Engineer: The site on UPF0342 protein Bsph_0375, from Bacilli, is largely helical, with greasy side chains scattered among glutamines and charged residues. How does an antibody cover the greasy parts without stranding polar groups away from water?

The target: MVNIYNDINALEATFRKTPEFEALQAAVEVVKSDEEALNVFKNFRKIQIELQKKQLAGEELLEDELVYAQKASQLVQQNEKISAMLEAEMKLSKVIEEVNRILIKPIQGLYEDIQ

The starting Fv: VH: EVQLVESGGGLVQPGGSLRLSCAASGFVFFFYSMNWVRQAPGKGLEWVGEIGSPLRGGTTHYAESVKGRFTISRDDSKNSLYLQMNSLKTEDTAVYYCARGKQSEGLWGKPKDKNFPWGQGTTVTVSS VL: DIVMTQTPLSLSVTPGQPASISCKSSQSLFDYYVKFRLNWVLQKPGQSPQRLIYEVSNRDSGVPDRFSGSGSGTDFTLKISRVEAEDVGVYYCMQDLEGLTFGQGTKLEIK

A model of the two together, with the target as the first chain:
């Protein structure tokens, strides 16, 4: 009996030990322990989610919404702890993309002859 | 209303430099990757390069034909994208467009792609 | 680098007749989110390029339903069910999986 989930659980355990995951974990704790940084990031995420909803609904953004989002974005960009966390996220996302590419490659191979 | 307006084109001699700008409005510039695309007279579209959102580290990628000579940068406080072009060659003669890329949401968000706005272009002529 | 190859490079079509443009990519355009990152772009004479179709088959706002896209993996097709005079221009397929790369373009003309 083939059981892919044993290998998936092993992969998860290894993933949690990668330098990329550990770096993100550490960066998140740094942001969470700084009340100012945490509040800046929370407000930014709230804005990001709200504006994403308007975009999906096909709504245009109001001028005051754009100004507010720009200000929130500047605060995120100026905060060294938040910036370090975003950088760690980006590095970890590349690991996830590589795993996905490897898993998808054999599926793509099945369809190469069906063109 | 989403708008992208390129500027800074002109006539320049081979070996010269030029800096192009793209002013963005009507969307949250910080969330998006941005691209430069060019079109030589009578030719098709050619990608020049991209710069990611600061949410993805703001990393740049370039077409091989311009690597080492062109630099893409962004100023999110001014909603502006820039293309610094150095060591210009006659084959760099083209209309240069800026184009909005995908919205970045970090690790958990799907890229969103309902619009793909382009600017009107700015013309660069590299000639003796 | 992902290479995009279009065929044909030129089409001359009688108004009201269908047209079909093929696009092949040098590698799969499959995205992590189970999507194919294939777009179709039209550049009308004297105008900036504009996107018609994204994610293979989704029409952008304002694009007539006579335009349809299909395909998967590395093979994609744009169809125009009834060509009109306003459809004249150069059509490009474009991938946005890794950077942006374009096909050579297909010039559509009216006979």
């Amino acid at each position: 009996m083939v059981n892919i989930y044993n290998d998936i659980n092993a992969l998860e355990a290894t993933f949690r030990k990668t330098p990329e995951f550990e770096a993100l974990q550490a960066a998140v704790e740094v942001v969470k322990s700084d009340e100012e940084a945490l509040n800046v990031f929370k407000n930014f995420r709230k804005i990001q989610i709200e504006l994403q909803k308007k975009q999906l609904a096909g709504e245009e953004l109001l001028e005051d919404e754009l100004v507010y989002a720009q200000k929130a974005s500047q605060l995120v960009q100026q905060n060294e702890k938040i910036s370090a966390m975003l950088e760690a996220e980006m590095k970890l996302s590349k690991v996830i993309e590589e795993v996905n590419r490897i898993l998808i490659k054999p599926i793509q191979g099945l369809y190469e002859d069906i063109q | 209303e989403v708008q992208l307006v390129e500027s800074g084109g002109g006539l320049v001699q081979p070996g010269g430099s030029l800096r192009l700008s793209c002013a963005a409005s009507g969307f949250v510039f910080f969330f998006y990757s941005m691209n430069w695309v060019r079109q030589a007279p009578g030719k098709g579209l050619e990608w020049v390069g991209e710069i990611g959102s600061p949410l993805r580290g703001g990393t740049t990628h370039y077409a091989e034909s311009v690597k080492g000579r062109f630099t893409i940068s962004r100023d999110d406080s001014k909603n502006s994208l820039y293309l610094q072009m150095n060591s210009l060659k006659t084959e760099d003669t083209a209309v240069y467009y800026c184009a909005r890329g995908k919205q970045s949401e970090g690790l958990w968000g799907k890229p969103k792609d309902k619009n793909f706005p382009w600017g009107q272009g700015t013309t660069v002529t590299v000639s003796s | 680098d992902i290479v995009m190859t279009q065929t044909p490079l030129s089409l001359s079509v009688t108004p009201g007749q269908p047209a079909s443009i093929s696009c092949k990519s040098s590698q799969s355009l499959f995205d992590y989110y189970v999507k194919f990152r294939l777009n179709w772009v039209l550049q009308k004479p004297g105008q900036s390029p504009q996107r018609l179709i994204y994610e293979v088959s989704n029409r952008d706002s304002g694009v007539p339903d006579r335009f349809s896209g299909s395909g998967s993996g590395t093979d994609f097709t744009l169809k125009i069910s009834r060509v009109e005079a306003e459809d004249v221009g150069v059509y490009y397929c474009m991938q946005d999986l890794e950077g942006l790369t374009f096909g050579q373009g297909t010039k559509l003309e009216i006979k």

Analyst: All structures and binding outcomes here are computed predictions, not measurements. HC and LC mark the binder's heavy and light chains, numbered sequentially along each; unprefixed residues are the target's. Each trial builds on the reference, the best design so far.

Engineer: HC V28 in CDR-H1 touches A69, and HC L55 in CDR-H2 touches F44 and L86. Tell me plainly whether HC V28L/L55I helps or harms.

Analyst: It harms predicted binding greatly. No reliable pose emerges, so contacts cannot explain why.

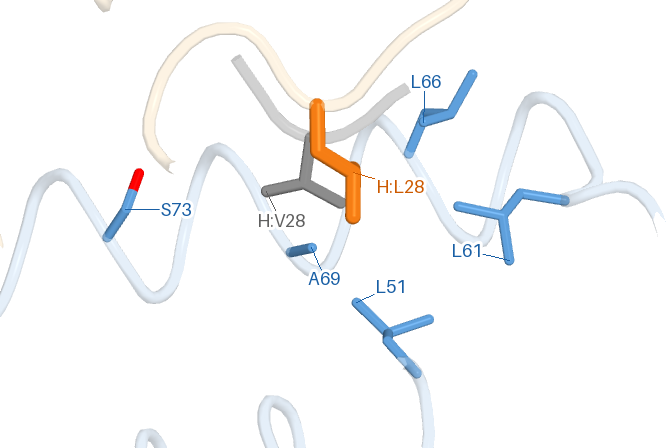
HC V28L is shown near L51, L66 and A69, with the old side chain gray, the new orange and target residues blue. Here and below, any dashes link polar atoms that lie close in one sampled model; a bond that most other predictions lack is treated as absent in the text.

Engineer: HC F31 lies against F44 and Q48, and HC Y32 hydrogen-bonds to Q55. Suppose HC F31I/Y32H were present. Would the binder be poorer?

Analyst: Yes, far poorer in the prediction, again without a trustworthy pose. One or both large aromatic side chains may be needed.

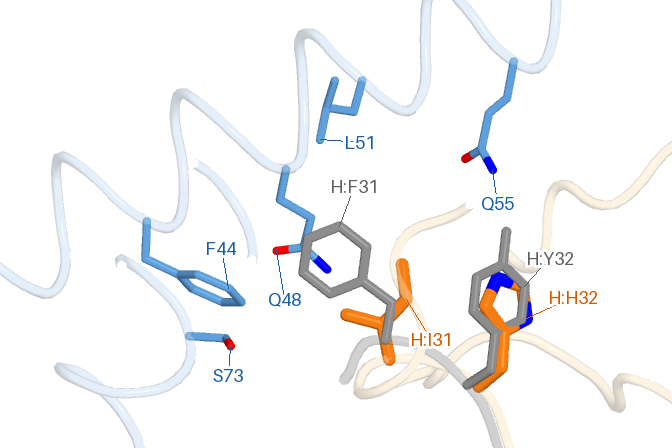
HC F31I/Y32H is shown with F44, Q48, L51 and Q55.

Engineer: HC G52 has no stable contact, and LC F30 in CDR-L1 rests on I104. Should I prioritize HC G52E with LC F30L?

Analyst: Yes; predicted binding rises, making this the reference. LC L30 reaches I104, I107 and Q108, with a backbone hydrogen bond to Q108. HC E52 finds no steady partner, and framework hydrogen bonds to Q70 disappear. Leucine may fit this helix better, though neither change is isolated.

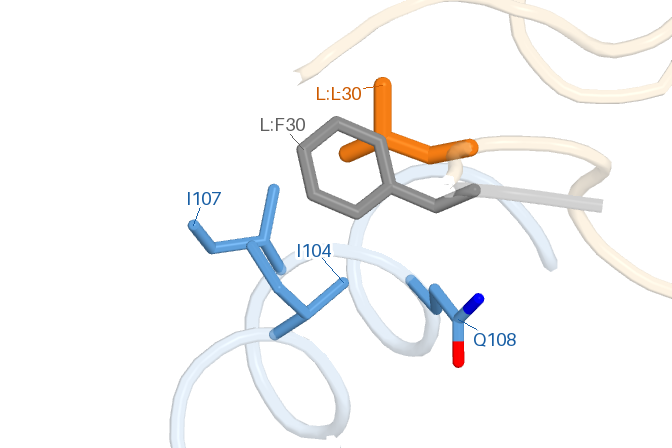
LC F30L is shown with I104, I107 and Q108.

Engineer: HC Q103 in CDR-H3 hydrogen-bonds to Q55, and LC Y32 to N100. HC Q103F with LC Y32S: keep or toss?

Analyst: Keep; modelled binding improves, and both carry forward. HC F103 lies against L51 and Q52, while LC S32 only grazes N100 and its neighbours. Covering L51 with a ring plausibly outweighs the lost hydrogen bonds.

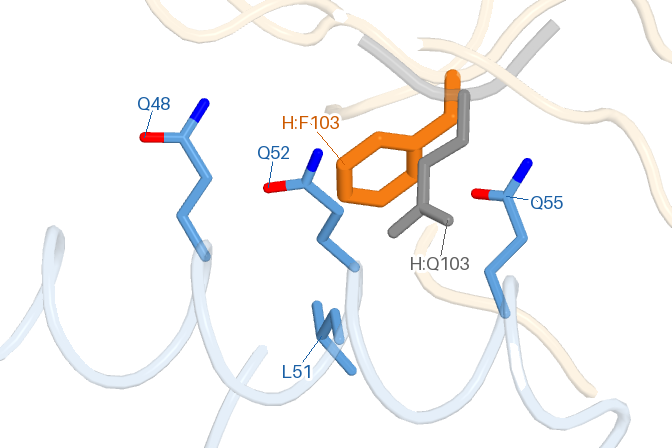
HC Q103F is shown with Q48, L51, Q52 and Q55.

Engineer: HC F103 now covers L51 and Q52, and HC K114 brushes Q55 and G58. Does HC F103S/K114S help or harm?

Analyst: It harms predicted binding. Neither serine holds a contact, and hydrogen bonds to Q52 and S93 vanish elsewhere. Serine is probably too small to replace the ring.

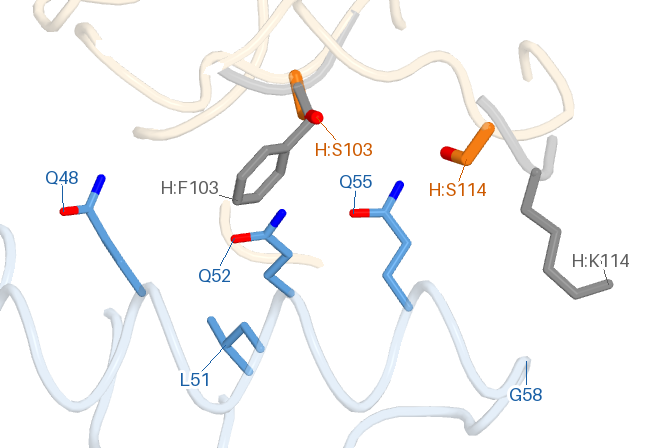
HC F103S/K114S is shown with L51, Q52, Q55 and G58.

Engineer: HC E105 hydrogen-bonds to Q52; HC K112 touches L56 and has a backbone hydrogen bond to Q55. Would HC E105P/K112V make a poorer binder?

Analyst: No, a better one by prediction, and the new reference. HC P105 and HC V112 still meet Q52 and L56 respectively, without those bonds. Compact nonpolar residues may be cheaper to bury here than charges.

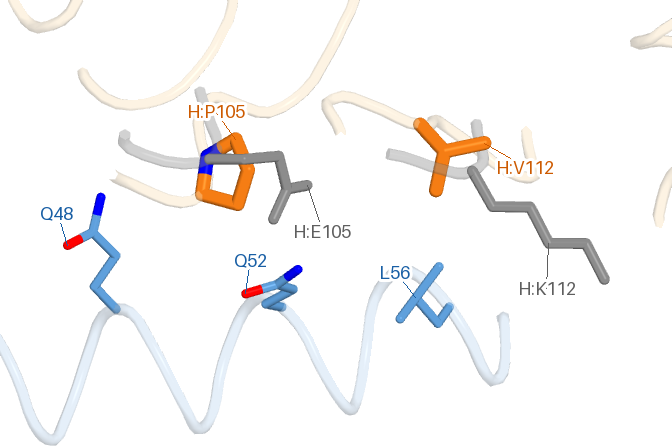
HC E105P/K112V is shown with Q48, Q52 and L56.

Engineer: HC F103 spans Q48, L51, Q52 and Q55, while LC S32 skims the N100 area. Should I prioritize HC F103Q with LC S32F?

Analyst: No; expected binding falls sharply. HC Q103 retains only Q55, and LC F32 leans on N100. Losing the broad coverage of HC F103 is a likely cause.

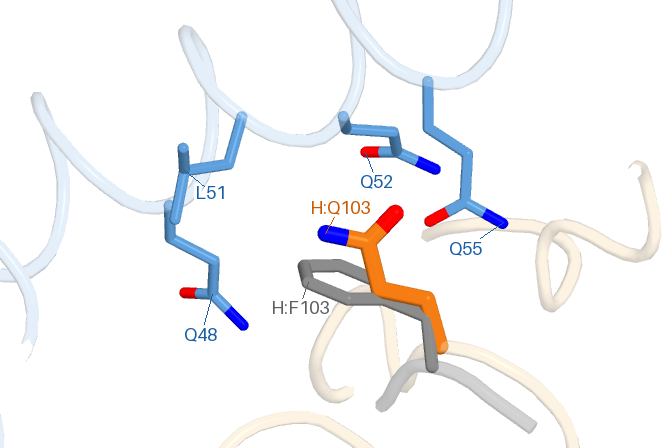
HC F103Q is shown with Q48, L51, Q52 and Q55.

Engineer: HC P105 rests on Q52, and LC S32 still skims N100. HC P105L with LC S32Y: keep or toss?

Analyst: Toss; computed binding worsens greatly. HC L105 keeps Q52, while LC Y32 meets I96 and hydrogen-bonds to N100. However, HC Y32 loses its packing against Q55, and HC S104 its backbone bond to Q48. The added bulk may unsettle the heavy chain.

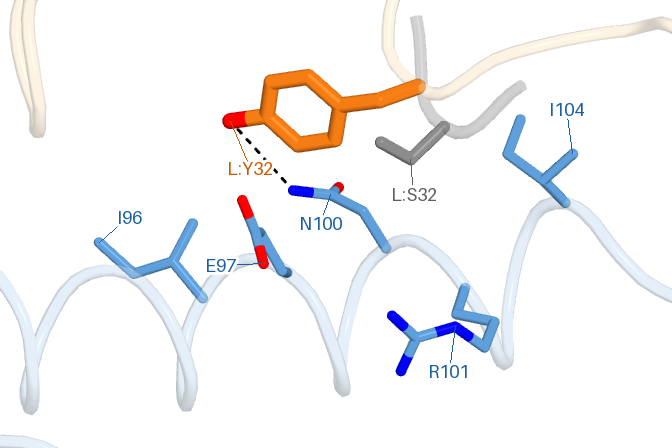
LC S32Y is shown with I96, N100 and I104.

Engineer: HC G106 lightly touches R45 and Q48, beside the patch HC F103 covers. Does HC F103V/G106Y help or harm?

Analyst: It harms predicted binding severely. HC Y106 settles against R45, Q48 and I49, but HC V103 scarcely reaches Q55. The new ring apparently cannot repay the loss of the old one, or of glycine's flexibility.

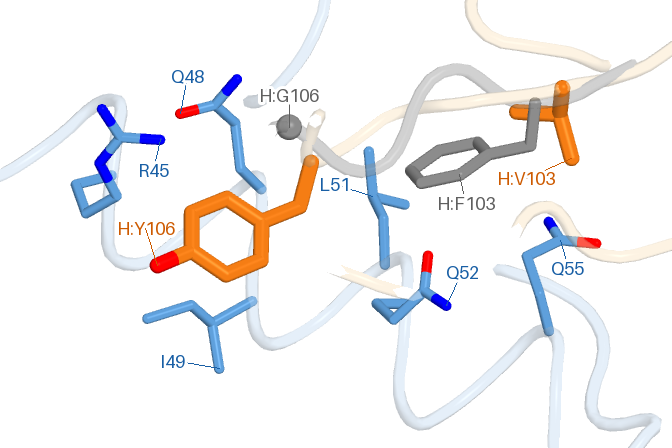
HC F103V/G106Y is shown with R45, Q48, I49, L51 and Q55.

Engineer: HC V28 touches L51, A69 and Q70, HC Y32 hydrogen-bonds to Q55, HC F103 holds its patch, and LC R59 in CDR-L2 has no steady partner. Would HC V28I/Y32F/F103Q with LC R59L bind more poorly?

Analyst: Yes, far more poorly, as modelled. HC I28 contacts L51, L61, L66 and A69, and LC L59 stays unengaged. HC F32 and HC Q103 make only glancing contact, so a loosened hold around Q55 is a plausible reason.

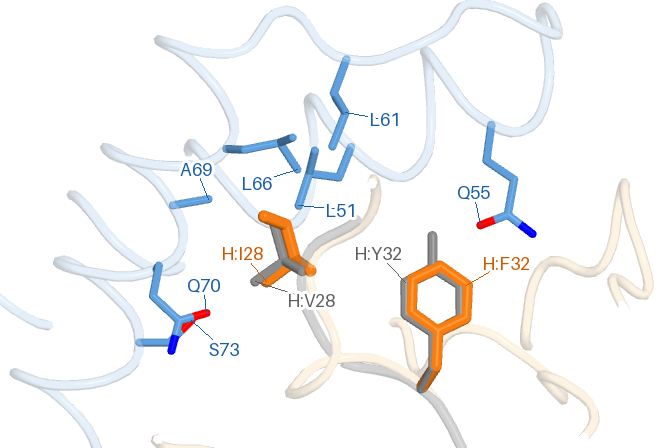
HC V28I/Y32F is shown with L51, Q55, L61, L66 and A69.

Engineer: HC R56 bonds to S93 and forms a salt bridge with E97, HC P105 touches Q52, and HC F29 and HC P54 lack stable contacts. Should I prioritize HC F29L/P54S/R56E/P105L?

Analyst: Yes; predicted binding rises, and this becomes the reference. HC L105 covers Q48 and Q52, HC E56 grazes M90 and K94, HC S54 brushes Q77, and HC L29 stays unengaged. HC E52 gains a salt bridge with K94, perhaps because the loop is now more negative. No change earns sole credit, but the return of HC P105L points suspicion at LC S32Y for their earlier loss.

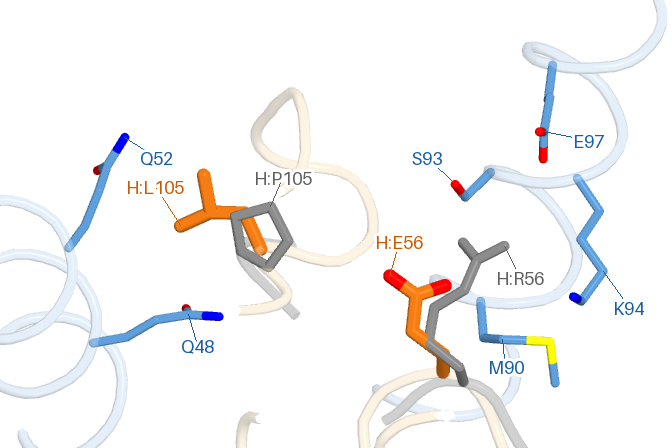
HC R56E/P105L is shown with Q48, Q52, M90, K94 and E97.

Engineer: HC F31 meets F44, Q48 and L51; HC F103 meets L51, Q52 and Q55; HC L105 meets Q48 and Q52; and LC L30 meets I104 and Q108. HC F31M/F103R/L105D with LC L30I: keep or toss?

Analyst: Toss; modelled binding is much worse. LC I30 preserves its contacts, but HC M31 retains only L51, HC D105 hardly reaches Q52, and HC R103 loses L51 while hydrogen-bonding to Q55. Charges probably suit this neutral stretch poorly.

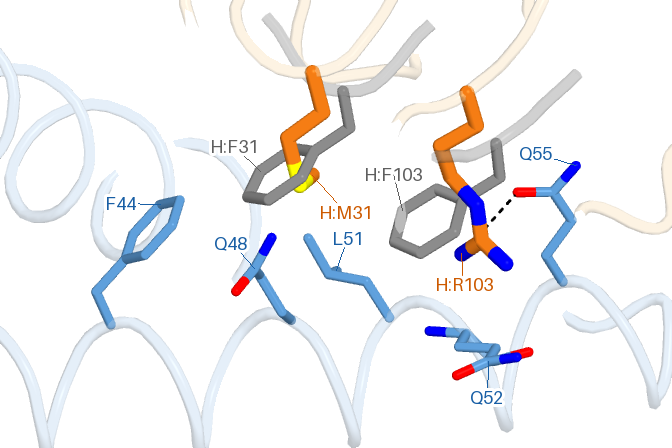
HC F31M/F103R is shown with F44, Q48, L51, Q52 and Q55.

Engineer: HC E56 grazes M90 and K94, HC F103 is as before, HC K114 bonds to Q55 and L56 and touches G58, and LC Y33 has no steady contact. Does HC E56R/F103L/K114V with LC Y33D help or harm?

Analyst: It harms predicted binding. HC R56 regains E97, but the bridge from HC E52 to K94 goes. HC L103 and HC V114 touch only Q55, and LC D33 stays unengaged. Any of those losses could contribute.

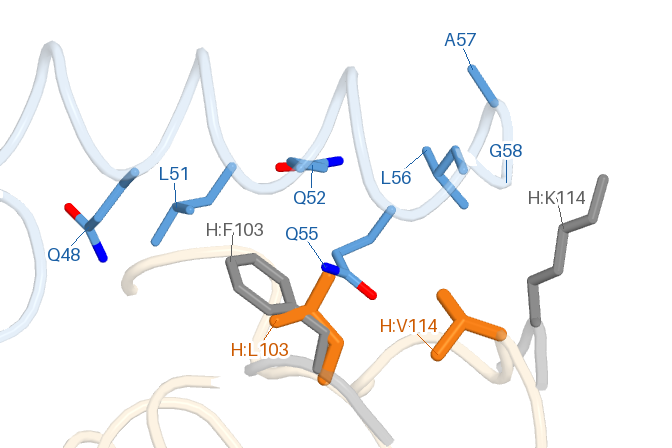
HC F103L/K114V is shown with L51, Q52, Q55, L56 and G58.

Engineer: HC V28 sits against A69 and Q70, and LC S32 against N100. Should I prioritize HC V28H with LC S32I?

Analyst: No; expected binding falls steeply. HC H28 hydrogen-bonds to E63 and Q70, and LC I32 touches N100 and R101. The pose shifts, pulling HC F30 and HC F31 off F44, which probably costs more than the new bonds repay.

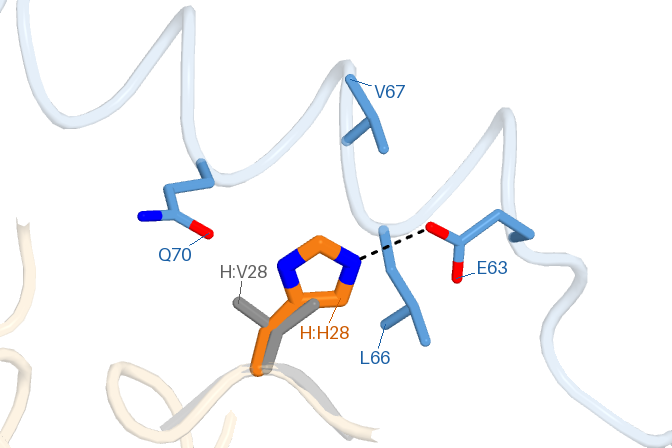
HC V28H is shown with E63, L66 and Q70, with the old binder laid onto the new pose.

Engineer: Which design is best overall?

Analyst: The reference carrying HC F29L/G52E/P54S/R56E/Q103F/E105L/K112V and LC F30L/Y32S is predicted to bind far better than the start, with a confidently modelled interface.

Its sequence: VH: EVQLVESGGGLVQPGGSLRLSCAASGFVLFFYSMNWVRQAPGKGLEWVGEIESSLEGGTTHYAESVKGRFTISRDDSKNSLYLQMNSLKTEDTAVYYCARGKFSLGLWGKPVDKNFPWGQGTTVTVSS VL: DIVMTQTPLSLSVTPGQPASISCKSSQSLLDSYVKFRLNWVLQKPGQSPQRLIYEVSNRDSGVPDRFSGSGSGTDFTLKISRVEAEDVGVYYCMQDLEGLTFGQGTKLEIK

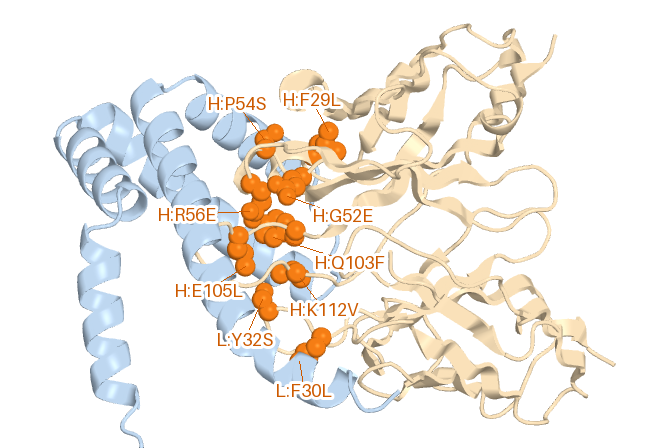
The final complex shows the target in pale blue, the binder in pale orange and side chains that differ from the start as orange spheres.

Engineer: What does this target want from a binder?

Analyst: The predictions favor broad nonpolar coverage of F44, L51 and the nearby glutamines, using phenylalanines at HC 30, 31 and 103 and leucines at HC 55 and 105. Polar links border this patch: HC Y32 to Q55, HC K114 to Q55 and L56, HC W108 to E89, and acidic HC E52 to K94. Aliphatic side chains suit HC 28, 107 and 112 and LC 30, and a small serine suits LC 32.

They disfavor replacing HC F103, enlarging HC V28 or LC S32, and disturbing HC F31 or HC Y32, even when new contacts appear elsewhere. Because changes always come in groups, each single-position preference remains an inference.